A helical surface that mixes charged and nonpolar side chains poses a double problem: a binder must cover the hydrophobic patches while accommodating the acids and bases beside them. Here that surface belongs to a bacterial YCII-related domain-containing protein, and the binder is a 120-residue nanobody.

Target sequence: MKKQFVVFYFMKKEPEKIQKVVPSHVEYWKKRNLKKYMGGPFSDRSGGLITFEAENIEGATKIIMNDPFALENLIGNKWIKEWIVEHK

Starting nanobody: QVQLQESGGGLVQPGGSLRLSCTASESIFKNYAMGWYRQISGKERELVARINDLGFYTDYSDSVKGRFTITRDNTKNTVYLQMNSLKRGDTAVYYCNAKVYLDGKTKEIWGQGTQVTVSS

In silico complex, binder last:
């Protein structure tokens, strides 16, 4: 049974490198094409929110680890939680 | 228990080519990004190339861009480094690496390394 996960994250202070990697980050999530995916930056672009289905916390963590932002060590603080959606 | 085994190193003349291979002992390899690092004698280990699990995102150090190409074949649990236009400065021990998530922790897994020597 698939579960919903939410990732809340903030970026490190490396704006030039982040800007360079953004297209790859967007392409990664497009190619992953996960069910119940929503994602995008906060309005101040300090970080973002991503939500998607995965089997378990290990599966969700693997998905995040392969994001170009994570590979380039550009993510500062992040939290990954299973989210029980009660209302839309 | 997950092990990485490099192969393909050797002696080559400047301008020559080598292809390194790194084979993982278990299927978890296909779920993670993989990288090649090198250690030039007397220096710290440095990133050479990295590829994500989907195989489309690659990253190269500036010193190898345009000369080295990383690829992967998940059916063989193998990542490759094609090294072209080799220079004497590429002489190093080359290591395969993956960062994996096991038992609630991130772990780095390293191969034993393979020597590449560029000399006339």
């Amino acid at each position: 049974m698939k579960k919903q996960f939410v990732v809340f994250y903030f970026m490190k202070k490396e704006p030039e490198k982040i800007q360079k990697v953004v297209p790859s980050h967007v392409e990664y999530w497009k190619k992953r094409n996960l069910k119940k995916y929503m994602g995008g930056p906060f309005s101040d672009r300090s970080g973002g929110l991503i939500t998607f289905e995965a089997e378990n916390i290990e599966g969700a963590t693997k998905i995040i680890m392969n994001d170009p932002f994570a590979l380039e060590n550009l993510i500062g603080n992040k939290w990954i939680k299973e989210w029980i959606v009660e209302h839309k | 228990q997950v092990q990485l085994q490099e192969s393909g190193g050797g002696l080559v003349q400047p301008g020559g080519s080598l292809r390194l291979s790194c084979t993982a002992s278990e299927s978890i390899f296909k779920n993670y990004a993989m990288g090649w690092y090198r250690q030039i004698s007397g220096k710290e280990r440095e990133l050479v190339a990295r590829i994500n699990d989907l195989g489309f995102y690659t990253d190269y150090s500036d010193s190898v861009k345009g000369r080295f190409t990383i690829t992967r074949d998940n059916t063989k649990n193998t990542v490759y480094l094609q090294m072209n236009s080799l220079k004497r400065g590429d002489t190093a021990v080359y290591y395969c690496n993956a960062k994996v998530y096991l038992d609630g922790k991130t772990k780095e897994i390293w191969g034993q390394g393979t020597q590449v020597t560029v000399s006339s």

Numbering runs sequentially along each chain and follows no antibody scheme. At the outset, CDR1 meets target K62, M65, N66 and L71, CDR2 reaches from target Y28 and R32 across to E72, and CDR3 rests against target E58, T61 and M65. All structures and binding changes are computed predictions, with none measured in the laboratory. Each round makes substitutions in the parent sequence, the best nanobody so far.

Round 1 makes F56->T in CDR2, and the variant is predicted to perform better than the parent sequence. The phenylalanine lies against target E27, Y28 and K31, whereas threonine keeps only K31. A small polar residue may suit this charged edge better than a ring, although the contacts alone do not explain the gain. T56 is carried forward.

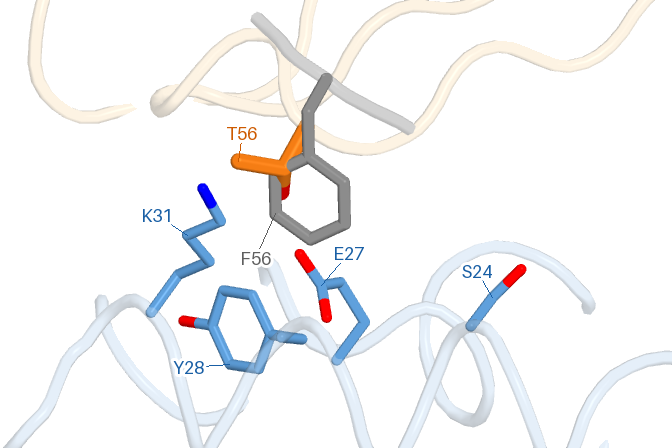
F56->T beside target S24, E27, Y28 and K31, with the old side chain gray, the new one orange and target residues blue. These views use one predicted model apiece and draw its polar contacts as dashes; the discussion ignores those that don't recur across predictions.

For L102->E in CDR3, the computed verdict of round 2 is favorable. Neither residue makes a lasting contact with the target, though binder L54 now also reaches target K31. The benefit may be indirect, perhaps from replacing an exposed hydrophobic group with a readily solvated one. E102 is kept.

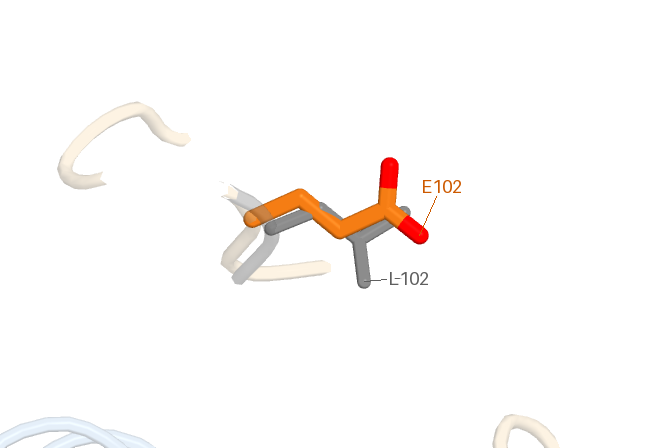
L102->E, with no target residue near enough to be drawn.

With D59->Y in CDR2 and Y101->N in CDR3, round 3 is expected to leave the parent sequence much the better binder. Y59 removes a negative charge near target E72 but scarcely meets that residue. N101 gives up the tyrosine's packing against target E58, T61 and M65, and only grazes M65. That loss is a plausible cause, although the substitutions are not separated.

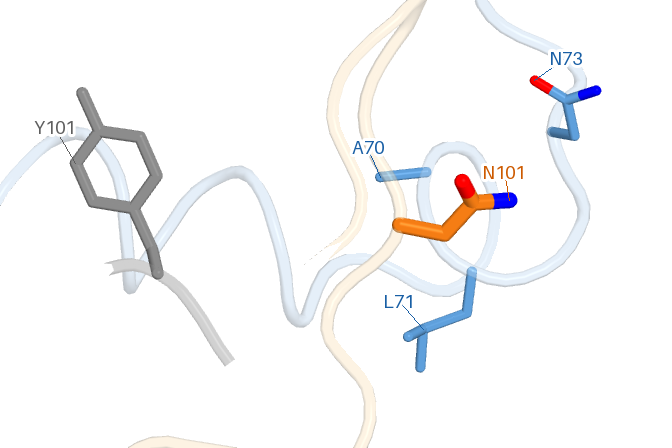
Y101->N, with the old binder laid onto the new pose, near target A70, L71 and N73.

In round 4, the CDR2 substitutions N52->T, D53->Q and L54->S probably impair recognition severely, according to the model. The hydrogen bonds from positions 52 and 53 to target N66 disappear, as do the salt bridge to target R32 and the leucine's packing. The nanobody shifts, and new contacts, including a salt bridge from binder K99 to target E72, apparently fail to compensate. All three are discarded.

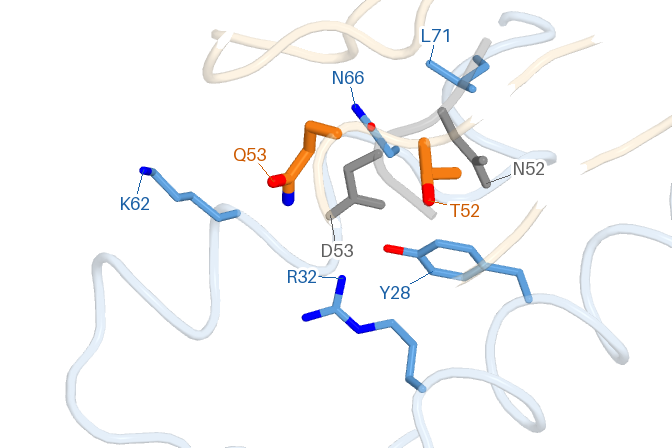
D53->Q and N52->T among target Y28, R32, K62, N66 and L71.

Round 5 tests L54->I alone, which is predicted to perform worse than the parent sequence. Isoleucine holds target Y28 and R32 but loses K31, and binder Y32 slips off target M65. Branching closer to the backbone may fit less comfortably in this background, and the leucine stays.

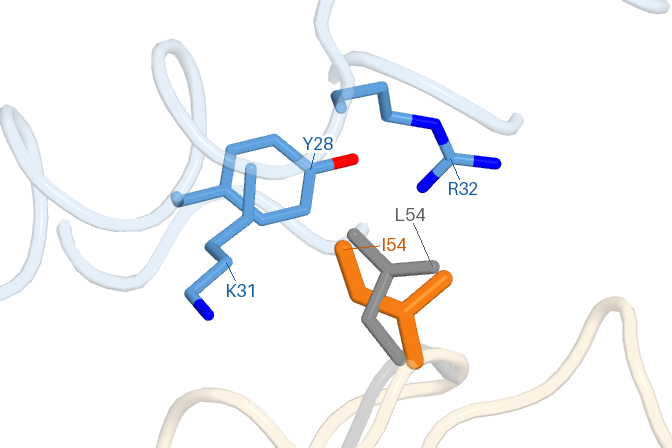
L54->I beside target Y28, K31 and R32.

Round 6 combines L54->I with F29->I in CDR1 and V100->I in CDR3, and the predicted verdict is favorable. I54 again loses target K31, position 29 still has no stable target contact, and position 100 still only brushes target M65. Binder T106, however, now rests on M65. Since I54 alone was unfavorable, one or both companions may help by adjusting the loops. All three are carried forward.

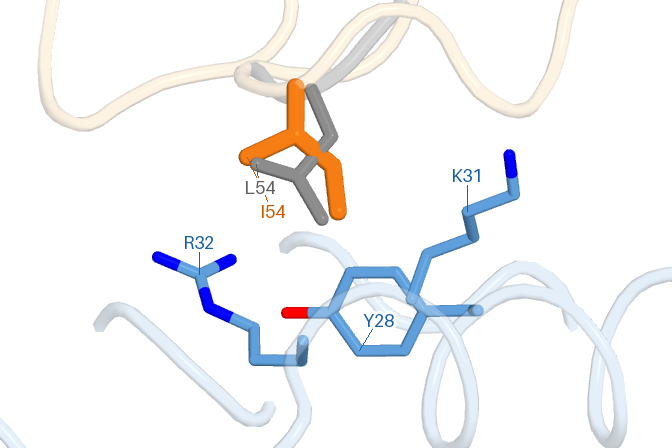
L54->I in the triple variant, with target Y28, K31 and R32.

If D53->N is made, as in round 7, the parent sequence is expected to remain the better binder. Asparagine preserves the packing and backbone hydrogen bond with target N66, but loses the other hydrogen bond to it and the salt bridge to target R32. Because the two side chains are nearly the same size, the comparison points to the carboxylate itself.

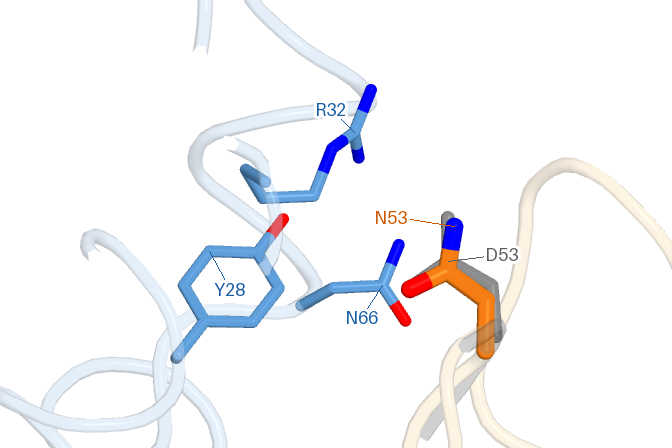
D53->N beside target Y28, R32 and N66.

Per the model, round 8's Y32->F in CDR1 and I54->Y probably weaken recognition greatly. F32 keeps target K62 but loses M65, while Y54 keeps target R32 but loses Y28. Binder N52 also loses its hydrogen bond to the backbone of target N66. A bulky ring at 54 may displace CDR2, but neither substitution can be blamed alone, and neither is kept.

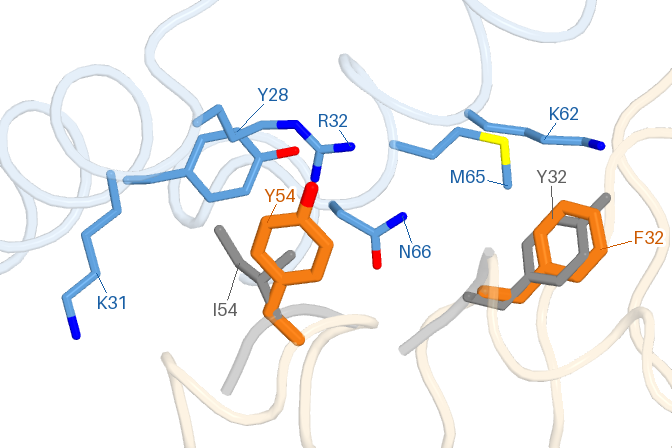
Y32->F and I54->Y with target Y28, K31, R32, K62, M65 and N66.

The Y32->W variant of round 9 is predicted to perform far worse than the parent sequence. Tyrosine lies against target K62 and M65, both of which offer nonpolar carbon to a ring. Tryptophan leaves both and merely skims target N66, suggesting that the indole is too large. A salt bridge gained between binder R50 and target E72 does not rescue the variant.

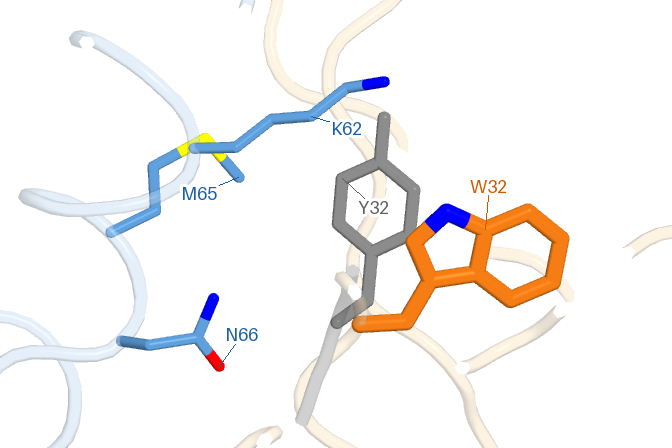
Y32->W beside target K62, M65 and N66.

For Y32->E with D59->Q, round 10 returns an unfavorable computed verdict. E32 forms a salt bridge with target K62, and Q59 hydrogen-bonds to target E72 and the backbone of L71. However, position 32 leaves target M65, binder N31 loses K62, and binder A33 and Y57 both lose L71. The new polar contacts seem not to repay the lost packing, and the pair is dropped.

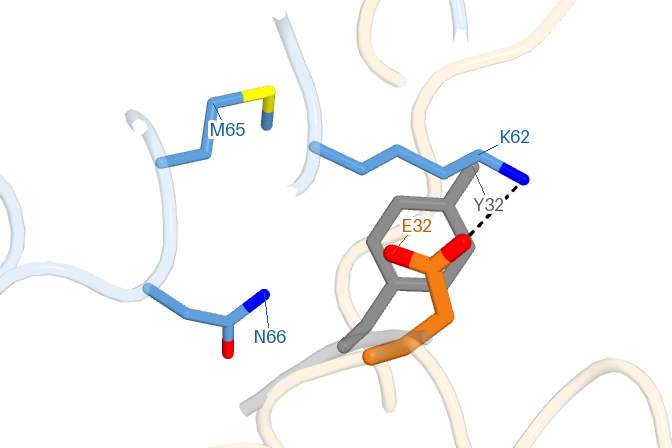
Y32->E beside target K62, M65 and N66.

After D53->E, Y57->N and Y101->E in round 11, the parent sequence remains by far the better predicted binder. The original residues supply the salt bridge to target R32 and aromatic packing around target L71 and M65. The variant cannot be placed reliably on the target, so its contacts and the share of each substitution are unknown.

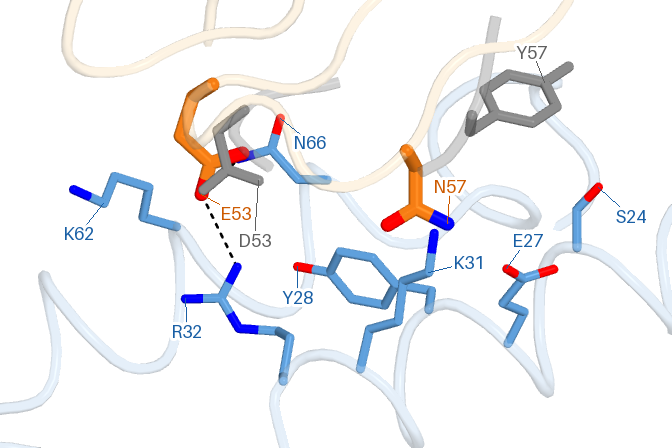
Y57->N and D53->E with target S24, E27, Y28, K31, R32, K62 and N66.

In round 12, the model indicates that D53->L probably damages recognition severely, and it is rejected. No dependable pose emerges, but a leucine side chain can neither pair with target R32 nor hydrogen-bond to target N66. The milder penalty for asparagine suggests that polarity or shape matters here alongside charge.

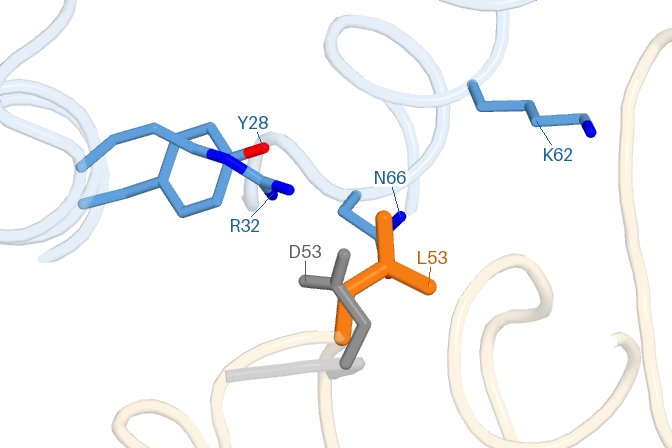
D53->L, laid onto the earlier design's pose, with target Y28, R32, K62 and N66.

Round 13 introduces Y57->E in CDR2, with predicted performance far below that of the parent sequence. The tyrosine covers target S24, P68, L71 and E72 and hydrogen-bonds to E72. Glutamate retains only P68 and brings a negative charge close to E72, so repulsion probably compounds the loss of packing.

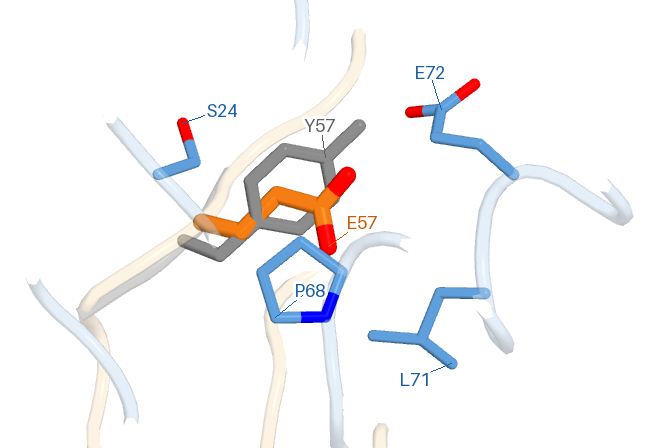
Y57->E among target S24, P68, L71 and E72.

For Y32->R with D59->S in round 14, the modelled verdict is strongly unfavorable. Serine replaces a like-charge approach to target E72 with a hydrogen bond. The new arginine, however, trades packing on target K62 and M65 for a positive charge near K62, and binder N31 also loses that lysine. Position 32 is the likelier cause, though it is not isolated, and both substitutions are discarded.

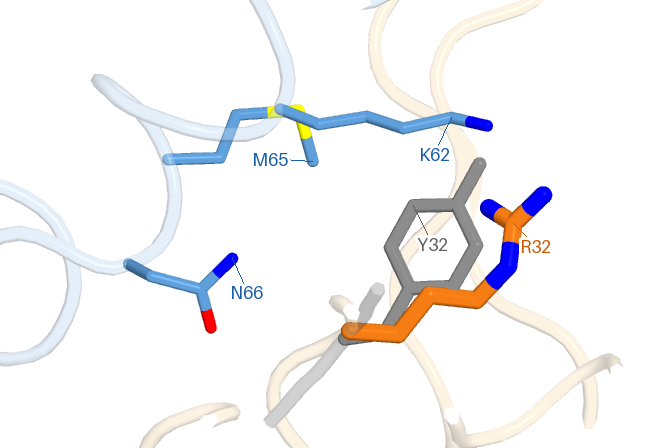
Y32->R beside target K62, M65 and N66.

With N31->D in CDR1 and D59->F, the round 15 variant is expected to outperform the parent sequence. D31 keeps the packing on target K62 and the backbone hydrogen bond to target N66, and adds a salt bridge to K62. F59 hardly contacts target E72 but removes the neighboring negative charge. Either change could account for the gain, and both are carried forward.

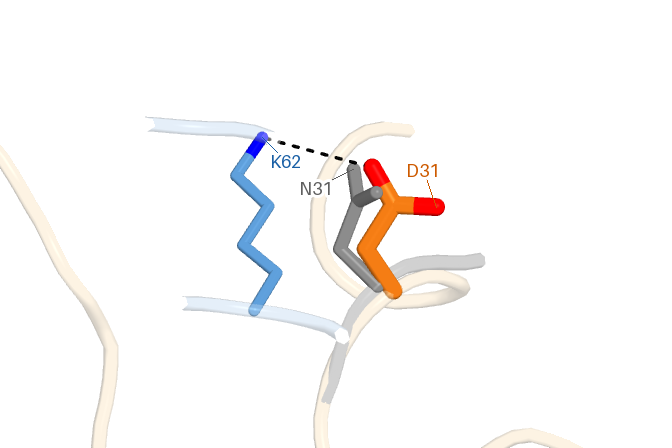
N31->D beside target K62.

Per the model, D31->E, Y32->F and I54->N in round 16 probably impair recognition. E31 and F32 reproduce the contacts of the residues they replace, whereas N54 leaves target Y28 and only grazes target R32. Lost hydrophobic packing at 54 is the most visible explanation, although the other two may contribute. None is retained.

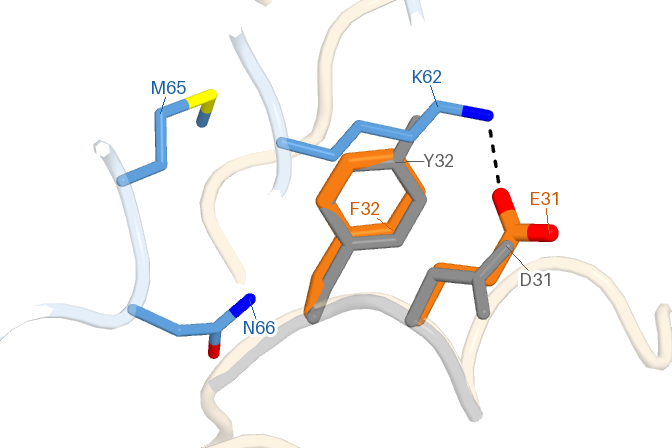
D31->E and Y32->F with target K62, M65 and N66.

The best design is therefore that of round 15, carrying F29->I, N31->D, L54->I, F56->T, D59->F, V100->I and L102->E. It is predicted to bind far better than the starting nanobody, with a confidently modelled interface.

Final nanobody: QVQLQESGGGLVQPGGSLRLSCTASESIIKDYAMGWYRQISGKERELVARINDIGTYTFYSDSVKGRFTITRDNTKNTVYLQMNSLKRGDTAVYYCNAKIYEDGKTKEIWGQGTQVTVSS

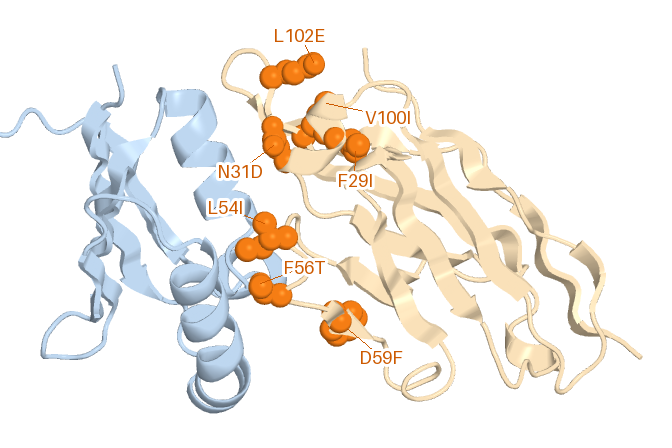
The whole final complex, with the target pale blue, the binder pale orange and side chains that differ from the start as orange spheres.

The predictions favor a binder that surrounds target N66 with hydrogen bonds from positions 31, 33, 52 and 53, and meets the nearby bases with short acids. The evidence is strongest for binder D53 against target R32, while D31 against target K62 is supported only as part of a pair. Around this polar center they favor tyrosines: binder Y32 on target K62 and M65, Y57 on target P68, L71 and E72, and, less certainly, Y101 on target E58, T61 and M65. Binder position 54 appears to need leucine or isoleucine, depending on background, with threonine preferred to phenylalanine at 56 and glutamate to leucine at 102.

They disfavor removing the charge at binder position 53, enlarging the ring at 32 or replacing it with a charged side chain, and placing an acid at 57 beside target E72. On this surface, a new salt bridge or hydrogen bond appears most useful when the existing packing survives.